Q: What is the target, and where does the binder sit?

A: It is an MntA family adenylyltransferase, the antitoxin of a type VII toxin-antitoxin system from Gammaproteobacteria. The site is a mostly helical surface toward its C-terminal end. Structures and outcomes here are computed rather than measured, with each mutation's effect inferred from a prediction of the complex.

Q: The target sequence is: MPQSGQATENATLQAVRALLPALVAQGVSTVIVFGSAARNALHFDSDLDIAVQLAQPLCLAKRQQLIELLTLATGRAIDLIDLRTVGEPLRGQILHTGIRLHGSTEDYANIMQKHVYDMEDFMPYVARLHQERQKAWLK

The starting design, an 85-residue minibinder, is: MTRDEAIKAVEEVLNSDSDDIDEALELYDEHKKDIKEVVKESNESKFSAEEKEEQAELLAIMLTLVIILSYYIIDLVKKEMEENQ

Structure prediction before any mutation:
Amino acid sequence: MPQSGQATENATLQAVRALLPALVAQGVSTVIVFGSAARNALHFDSDLDIAVQLAQPLCLAKRQQLIELLTLATGRAIDLIDLRTVGEPLRGQILHTGIRLHGSTEDYANIMQKHVYDMEDFMPYVARLHQERQKAWLK
Amino acid sequence: MTRDEAIKAVEEVLNSDSDDIDEALELYDEHKKDIKEVVKESNESKFSAEEKEEQAELLAIMLTLVIILSYYIIDLVKKEMEENQ
Repeated sequence: MPQSGQATENATLQAVRALLPALVAQGVSTVIVFGSAARNALHFDSDLDIAVQLAQPLCLAKRQQLIELLTLATGRAIDLIDLRTVGEPLRGQILHTGIRLHGSTEDYANIMQKHVYDMEDFMPYVARLHQERQKAWLK
Repeated sequence: MTRDEAIKAVEEVLNSDSDDIDEALELYDEHKKDIKEVVKESNESKFSAEEKEEQAELLAIMLTLVIILSYYIIDLVKKEMEENQ
């Protein structure tokens, strides 16, 4: 049998997958798990970091409904992120390290486009840092 | 660019052991231009529902590549700055 830490999906991810029909019934169209659950690095008291998208930004009532469903299903405190309103750098972290459990390719591509667009202002700065260090080093 | 070409490009980046930041930046810029062309083509063409799904998949792969490249470049520049202090 595999040892602890093998590529077996953890119980928290399994619980979220099992909850997907209920989440979809609540209007959720995209579900991405990130953070320690995605890295398979959960401790007994770790929060579940989860990002969702609905047709509209989460209002308080809907946010609380989703947190209650997720808490009951996983037994964990929930850090719920709204993909419609999330900003950088968290959006990039979710896209880079998260596990998409549910959602269309089109919706996911739209979220990625927003991230790439925001990176257009940052990447020239990164390139200049490299160029300036390279010039200083060669002198 | 075809879907198979985009998948191969992603695999090449993921398997790269290159630490040449200038090459990575050139690749990043090239793939961004490719994304702009795909988006323009998608906006100007009448696509069936099946073709729209195929375009969304191609765009998702290309965006994934650009995202991976951007984080790879950032990590390389960070290491360069730490080594040179």

Which parts of it face the target?

A: Its second and third helices. The starting design serves as the running best until a mutant improves on it.

Q: In helix 3, Ala60 grazes the target's Thr105, Ala109 and Met112, while Tyr71 lies against Gly92 and His96 and hydrogen-bonds to the Gly92 backbone. Does A60S with Y71K favour or disfavour binding?

A: It is predicted to disfavour it. Ser60 remains in light contact, and Lys71 keeps His96 but loses Gly92. Losing the ring and its hydrogen bond is a plausible cause, though the mutations are not separated.

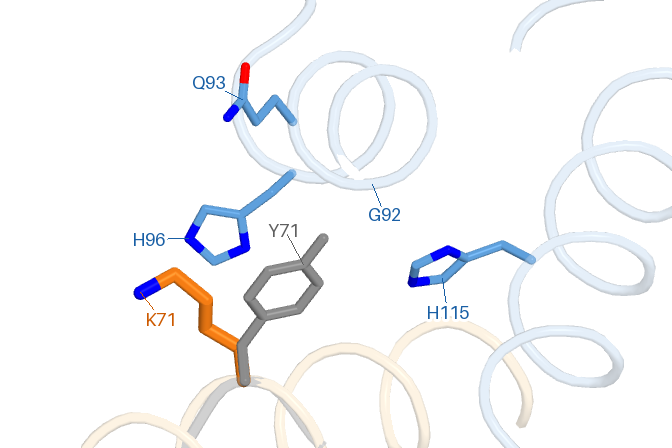
Y71K beside the target's Gly92, Gln93, His96 and His115, with the old side chain gray, the new one orange and target residues blue. Each close-up shows one of several predicted models, with close polar atoms joined by dashes; only those that persist from model to model count as bonds in the text.

Q: Ile74 in helix 3 rests against the target's Phe122 and Met123. After I74L, how well does this binder bind?

A: It is expected to bind about as well as before. Leu74 keeps Phe122 and trades Met123 for Val126, while the binder's Met81 loses the target's Leu129. This greasy patch seems to accept either isomer. Ile74 stays.

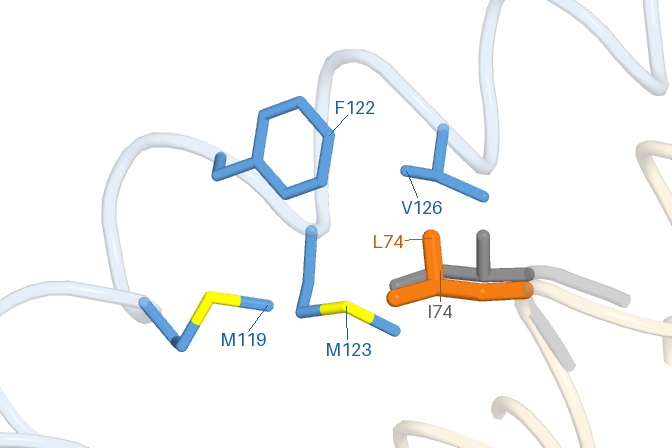
I74L with the target's Met119, Phe122, Met123 and Val126.

Q: Thr64 in helix 3 just brushes the target's Met112. How would binding shift with T64L?

A: It is predicted to weaken. Leu64 reaches the target's Leu95 as well as Met112, but both only faintly. The contacts don't explain the decline.

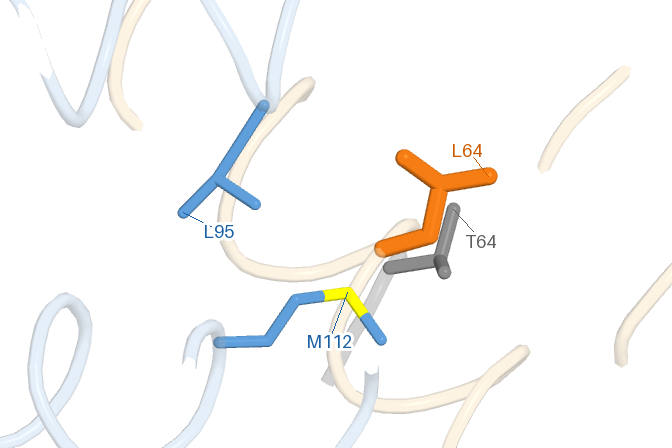
T64L near the target's Leu95 and Met112.

Q: Leu59 in helix 3 makes glancing contact with the target's Gln113. Relative to the running best, is the L59A mutant tighter or looser?

A: Neither; predicted affinity is about the same. Ala59 has no lasting contact with the target, suggesting that the leucine contributes little to the interface. The mutation is not kept.

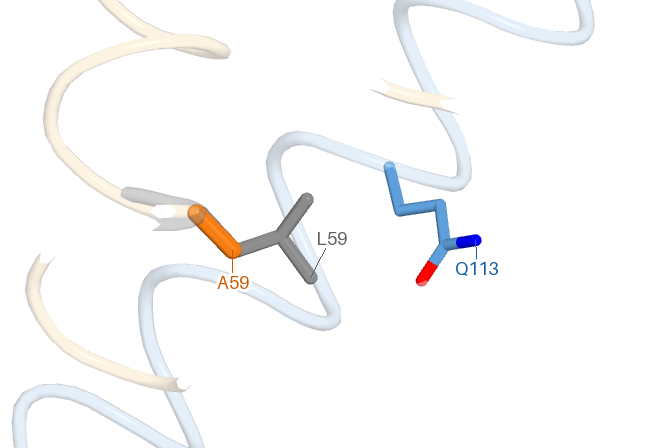
L59A near the target's Gln113.

Q: Leu63 in helix 3 nestles among the target's Ala109, Met112, Gln113 and Val116. Farther along, Glu80 hydrogen-bonds to the target's His130. Is L63K with E80D worth synthesizing for tighter binding?

A: No, it is expected to bind far worse. The prediction no longer places the binder reliably. Lysine would bring a charge into a largely nonpolar site, and the shorter aspartate might not reach His130; either could be responsible.

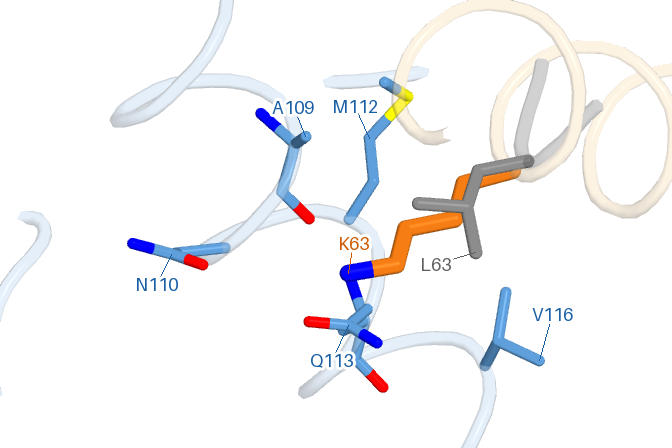
L63K, laid onto the earlier design's pose, with the target's Ala109, Met112, Gln113 and Val116.

Q: Tyr28 in helix 2 leans on the target's Met123. Does Y28F raise, lower or preserve binding?

A: It lowers predicted binding. Phe28 still meets Met123, though the binder's Met81 loses the target's Leu129. Only a hydroxyl is removed, so that group appears useful, but the contacts don't show how.

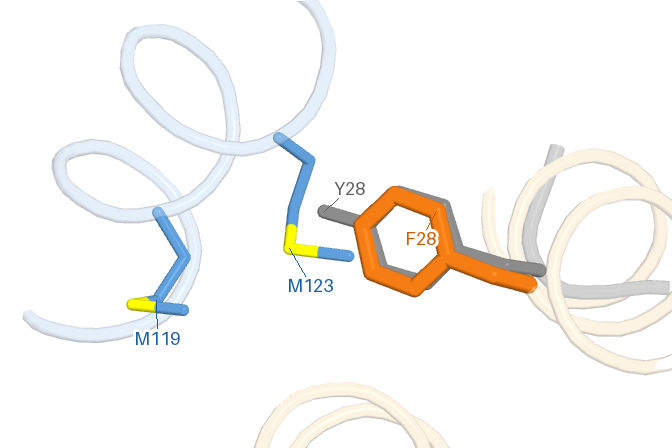
Y28F beside the target's Met119 and Met123.

Q: Glu57 in helix 3 skims the target's Thr105. Does E57M favour or disfavour binding?

A: It is predicted to disfavour it strongly, leaving no dependable arrangement of the complex. So faint a contact cannot account for that. Perhaps this exposed edge needs a charged side chain, or the glutamate supports the binder's own fold.

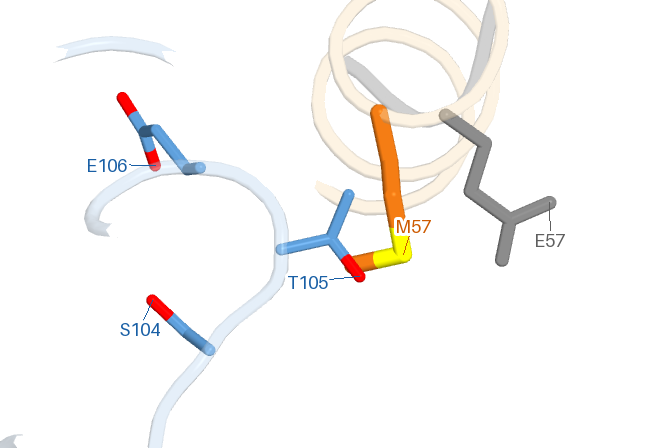
E57M, laid onto the earlier design's pose, near the target's Ser104, Thr105 and Glu106.

Q: Leu25 in helix 2 touches the target's Ala127, and Leu63 sits among its Ala109, Met112, Gln113 and Val116. After L25Y with L63Y, how well does this binder bind?

A: Far less well than before, as modelled. Tyr25 adds contact with Met123 on the target, and Tyr63 hydrogen-bonds to Gln113 but loses Ala109. The binder's Asp22 also loses its hydrogen bond to the target's His130, and Met81 comes off Leu129. One or both rings may be too bulky for the helices to seat properly.

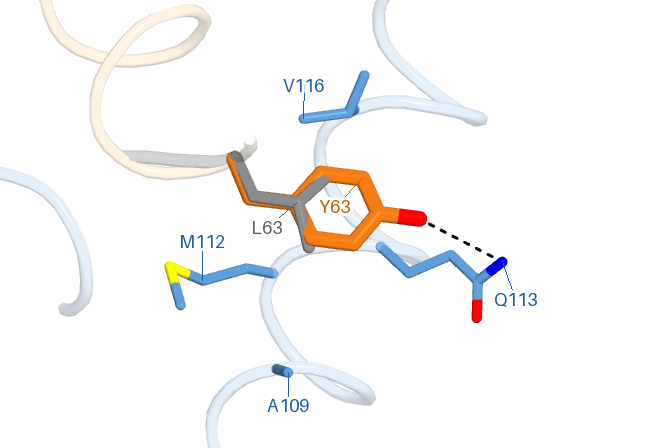
L63Y with the target's Ala109, Met112, Gln113 and Val116.

Q: Val77 in helix 3 meets the target's Val126. How would binding shift with V77M?

A: It would be expected to weaken. Met77 leaves Val126 for the target's Leu129 and His130. The longer, more flexible side chain seems to overshoot a spot that valine fits snugly.

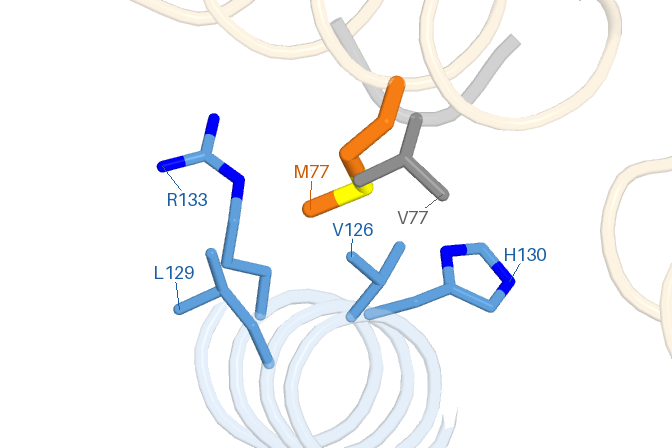
V77M with the target's Val126, Leu129, His130 and Arg133.

Q: Ile21 in helix 2 lies against the target's His130, and Gln85, at the binder's tail, grazes the target's Arg133. Is the mutant with I21S and Q85E tighter or looser than the running best?

A: Much looser, by prediction, with no trustworthy placement on the target. Serine would remove the nonpolar cover over His130, which seems the likelier cause, but Q85E cannot be excluded.

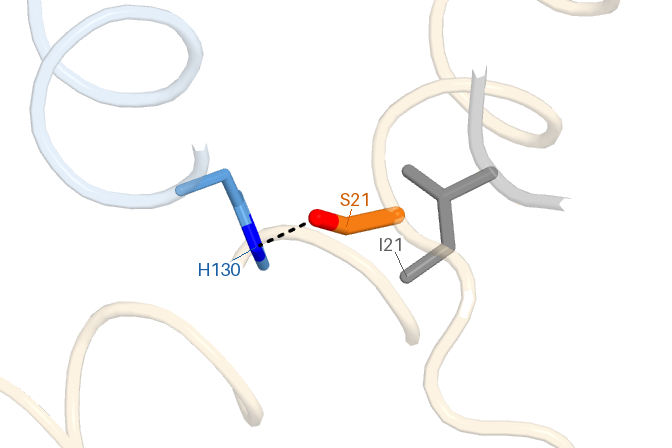
I21S beside the target's His130.

Q: Tyr72 and Lys78, both in helix 3, have no consistent contact with the target. Is Y72R with K78A worth synthesizing?

A: Yes, likely worth it: predicted binding improves, and this mutant becomes the running best. Neither new residue engages the target, so contacts don't explain the gain. Arginine and alanine both suit helices and might steady this one.

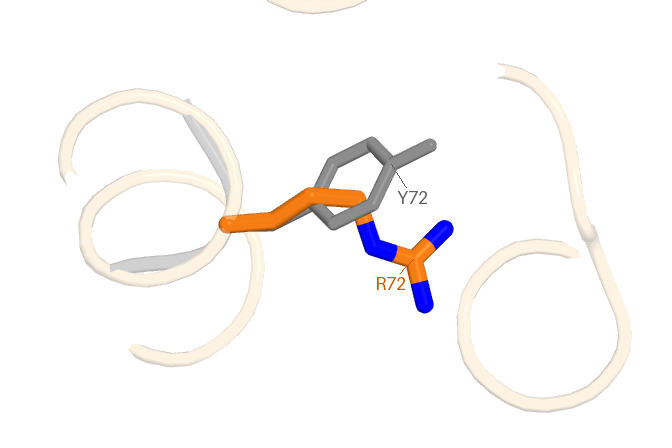
Y72R, with no target residue close enough to be drawn.

Q: Lys32 in helix 2 now forms a salt bridge with the target's Glu120, and Thr64 brushes its Met112. Does K32N with T64L raise, lower or preserve binding?

A: It roughly preserves predicted binding, and neither mutation is kept. Asn32 gives up the salt bridge and only skims the target's Val116 and Glu120. Leu64 again grazes Leu95 and Met112, while the binder's Ile67 gains the target's Leu95 and His96. The salt bridge may be dispensable, or gains may offset losses.

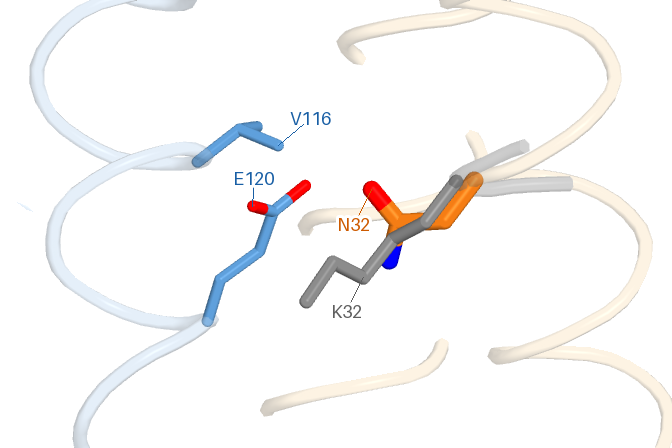
K32N near the target's Val116 and Glu120.

Q: Ala56 in helix 3 touches the target's Glu106, and Leu63 occupies its site between Ala109 and Val116 on the target. Does A56L with L63A favour or disfavour binding?

A: It is predicted to disfavour it heavily, and the binder's position becomes uncertain. Ala63 would leave a gap, while Leu56 could crowd Glu106. Lysine, tyrosine and alanine at 63 all accompany large setbacks, suggesting a need for a mid-sized hydrophobic residue, though each comes with another mutation.

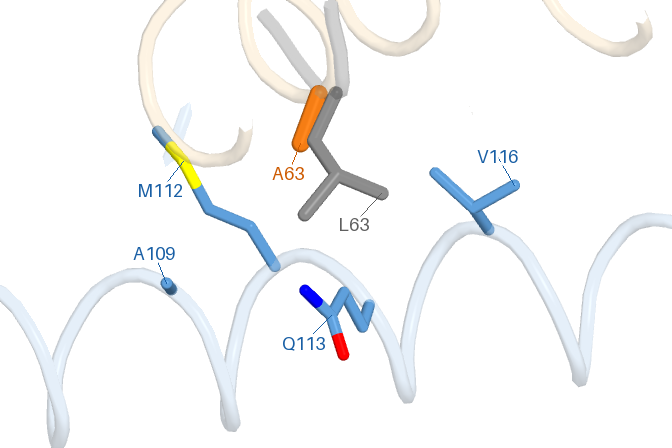
L63A with the target's Ala109, Met112, Gln113 and Val116.

Q: In helix 3, Ile68 makes no sustained target contact and Ser70 touches the target's Met123. After I68L with S70E, how well does this binder bind?

A: It is predicted to bind far better than before, making this the running best. Glu70 hydrogen-bonds to the target's His115 and lies along Met119 and Met123, while Leu68 just reaches His96. The binder's Ile67 gains the target's Leu95, and Tyr71 adds a hydrogen bond to the Gln93 backbone. Glutamate plausibly spans a gap that serine cannot, although Leu68 may share the credit.

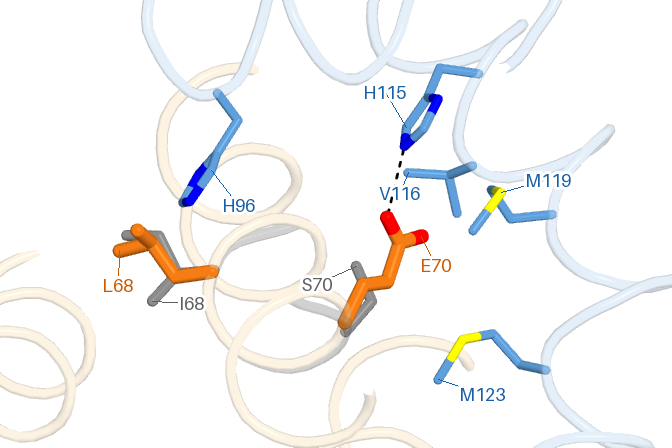
S70E and I68L with the target's His96, His115, Val116, Met119 and Met123.

Q: In this running best, Lys32 rests against the target's Val116. How would binding shift with K32L?

A: It is expected to strengthen, and the mutation is carried forward. Leu32 lies against the target's Glu120, and the binder's Ile67 gains contact with His96. Leucine may suit the nonpolar stem of Glu120, so a positive charge seems unnecessary at 32.

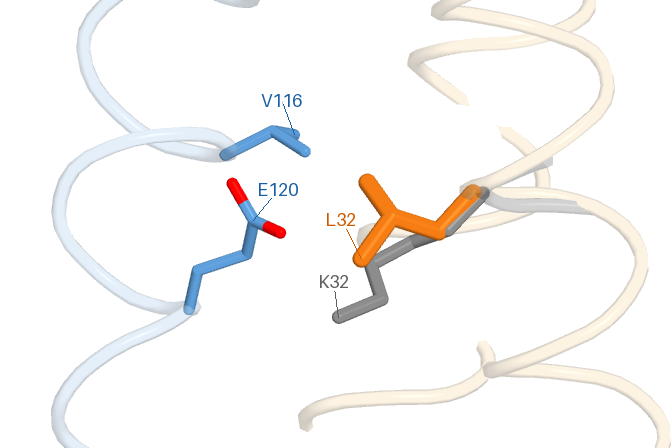
K32L beside the target's Val116 and Glu120.

Q: Glu70 hydrogen-bonds to the target's His115 and contacts its Met119 and Met123. Is the E70Q mutant tighter or looser than the running best?

A: Looser, as modelled. Gln70 keeps those contacts, but the binder's Ile67 loses the target's His96, and Tyr71 loses its bond to the Gln93 backbone. The two side chains are nearly the same shape, so the negative charge probably matters, perhaps by making a stronger partner for His115.

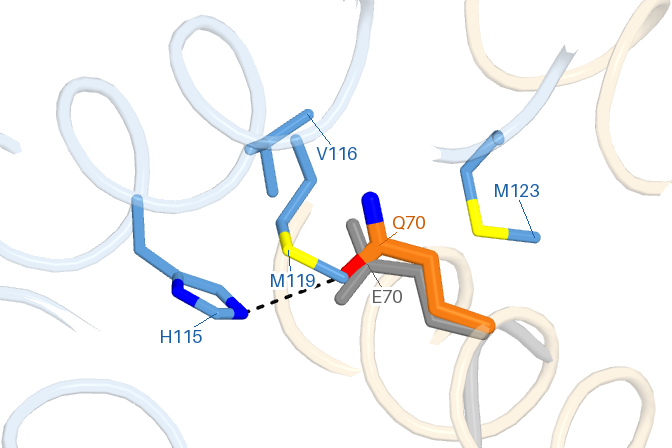
E70Q with the target's His115, Val116, Met119 and Met123.

Q: Leu25 in helix 2 touches the target's Ala127, and Ile73 in helix 3 its Met123. Is L25Q with I73M worth synthesizing?

A: No, it is predicted to bind worse. Both new residues keep those partners, but the binder's Tyr71 loses its bond to the target's Gly92 backbone, Ile74 loses Phe122 and Asn84 loses Arg133. Either mutation might shift helix 3 enough to loosen these contacts.

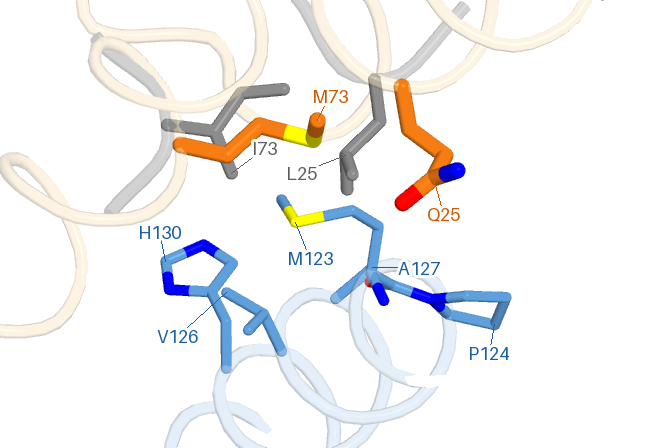
L25Q and I73M with the target's Met123, Val126, Ala127 and His130.

Q: Which design comes out best overall?

A: The one carrying K32L, I68L, S70E, Y72R and K78A. It is predicted to bind far better than the start, with a confidently modelled interface in which the binder's Lys36 forms a salt bridge to the target's Glu120.

Its sequence is: MTRDEAIKAVEEVLNSDSDDIDEALELYDEHLKDIKEVVKESNESKFSAEEKEEQAELLAIMLTLVILLEYRIIDLVAKEMEENQ

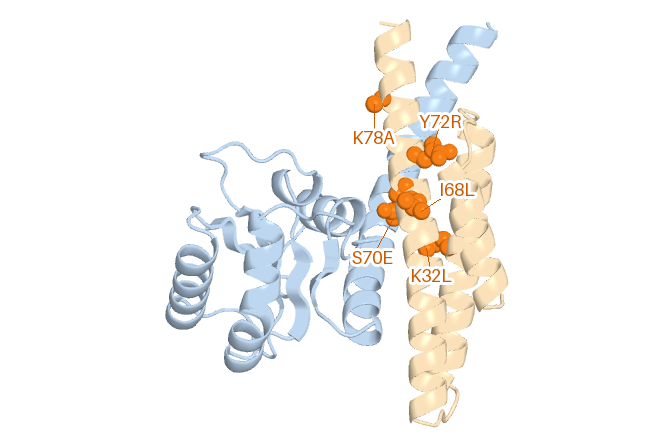
The whole final complex, with the target pale blue, the binder pale orange and side chains that differ from the start as orange spheres.

Q: What does this target want from a binder?

A: The predictions favour a hydrophobic stripe along helix 3: Leu63 and Ile67 against the target's Met112 and Val116, isoleucine or leucine at 74 against Phe122, and a compact Val77 against Val126. Beside it, they favour Glu70, reaching the target's His115, and Tyr71, bonding to the backbone of Gly92 and Gln93.

On helix 2, they favour tyrosine at 28 against the target's Met123 and leucine at 32 against Glu120. Ile21 and Leu25, near the target's His130 and Ala127, also look worth keeping, though the evidence for them, as for positions 63 and 71, comes from paired mutations. Away from the interface, Arg72 and Ala78 are favoured as a pair.

The predictions argue against charged, tiny or aromatic residues at 63, removing the charge at 70 or the hydroxyl at 28, and methionine at 57 or 77. Even a residue with little target contact, such as Glu57, can matter greatly to predicted binding.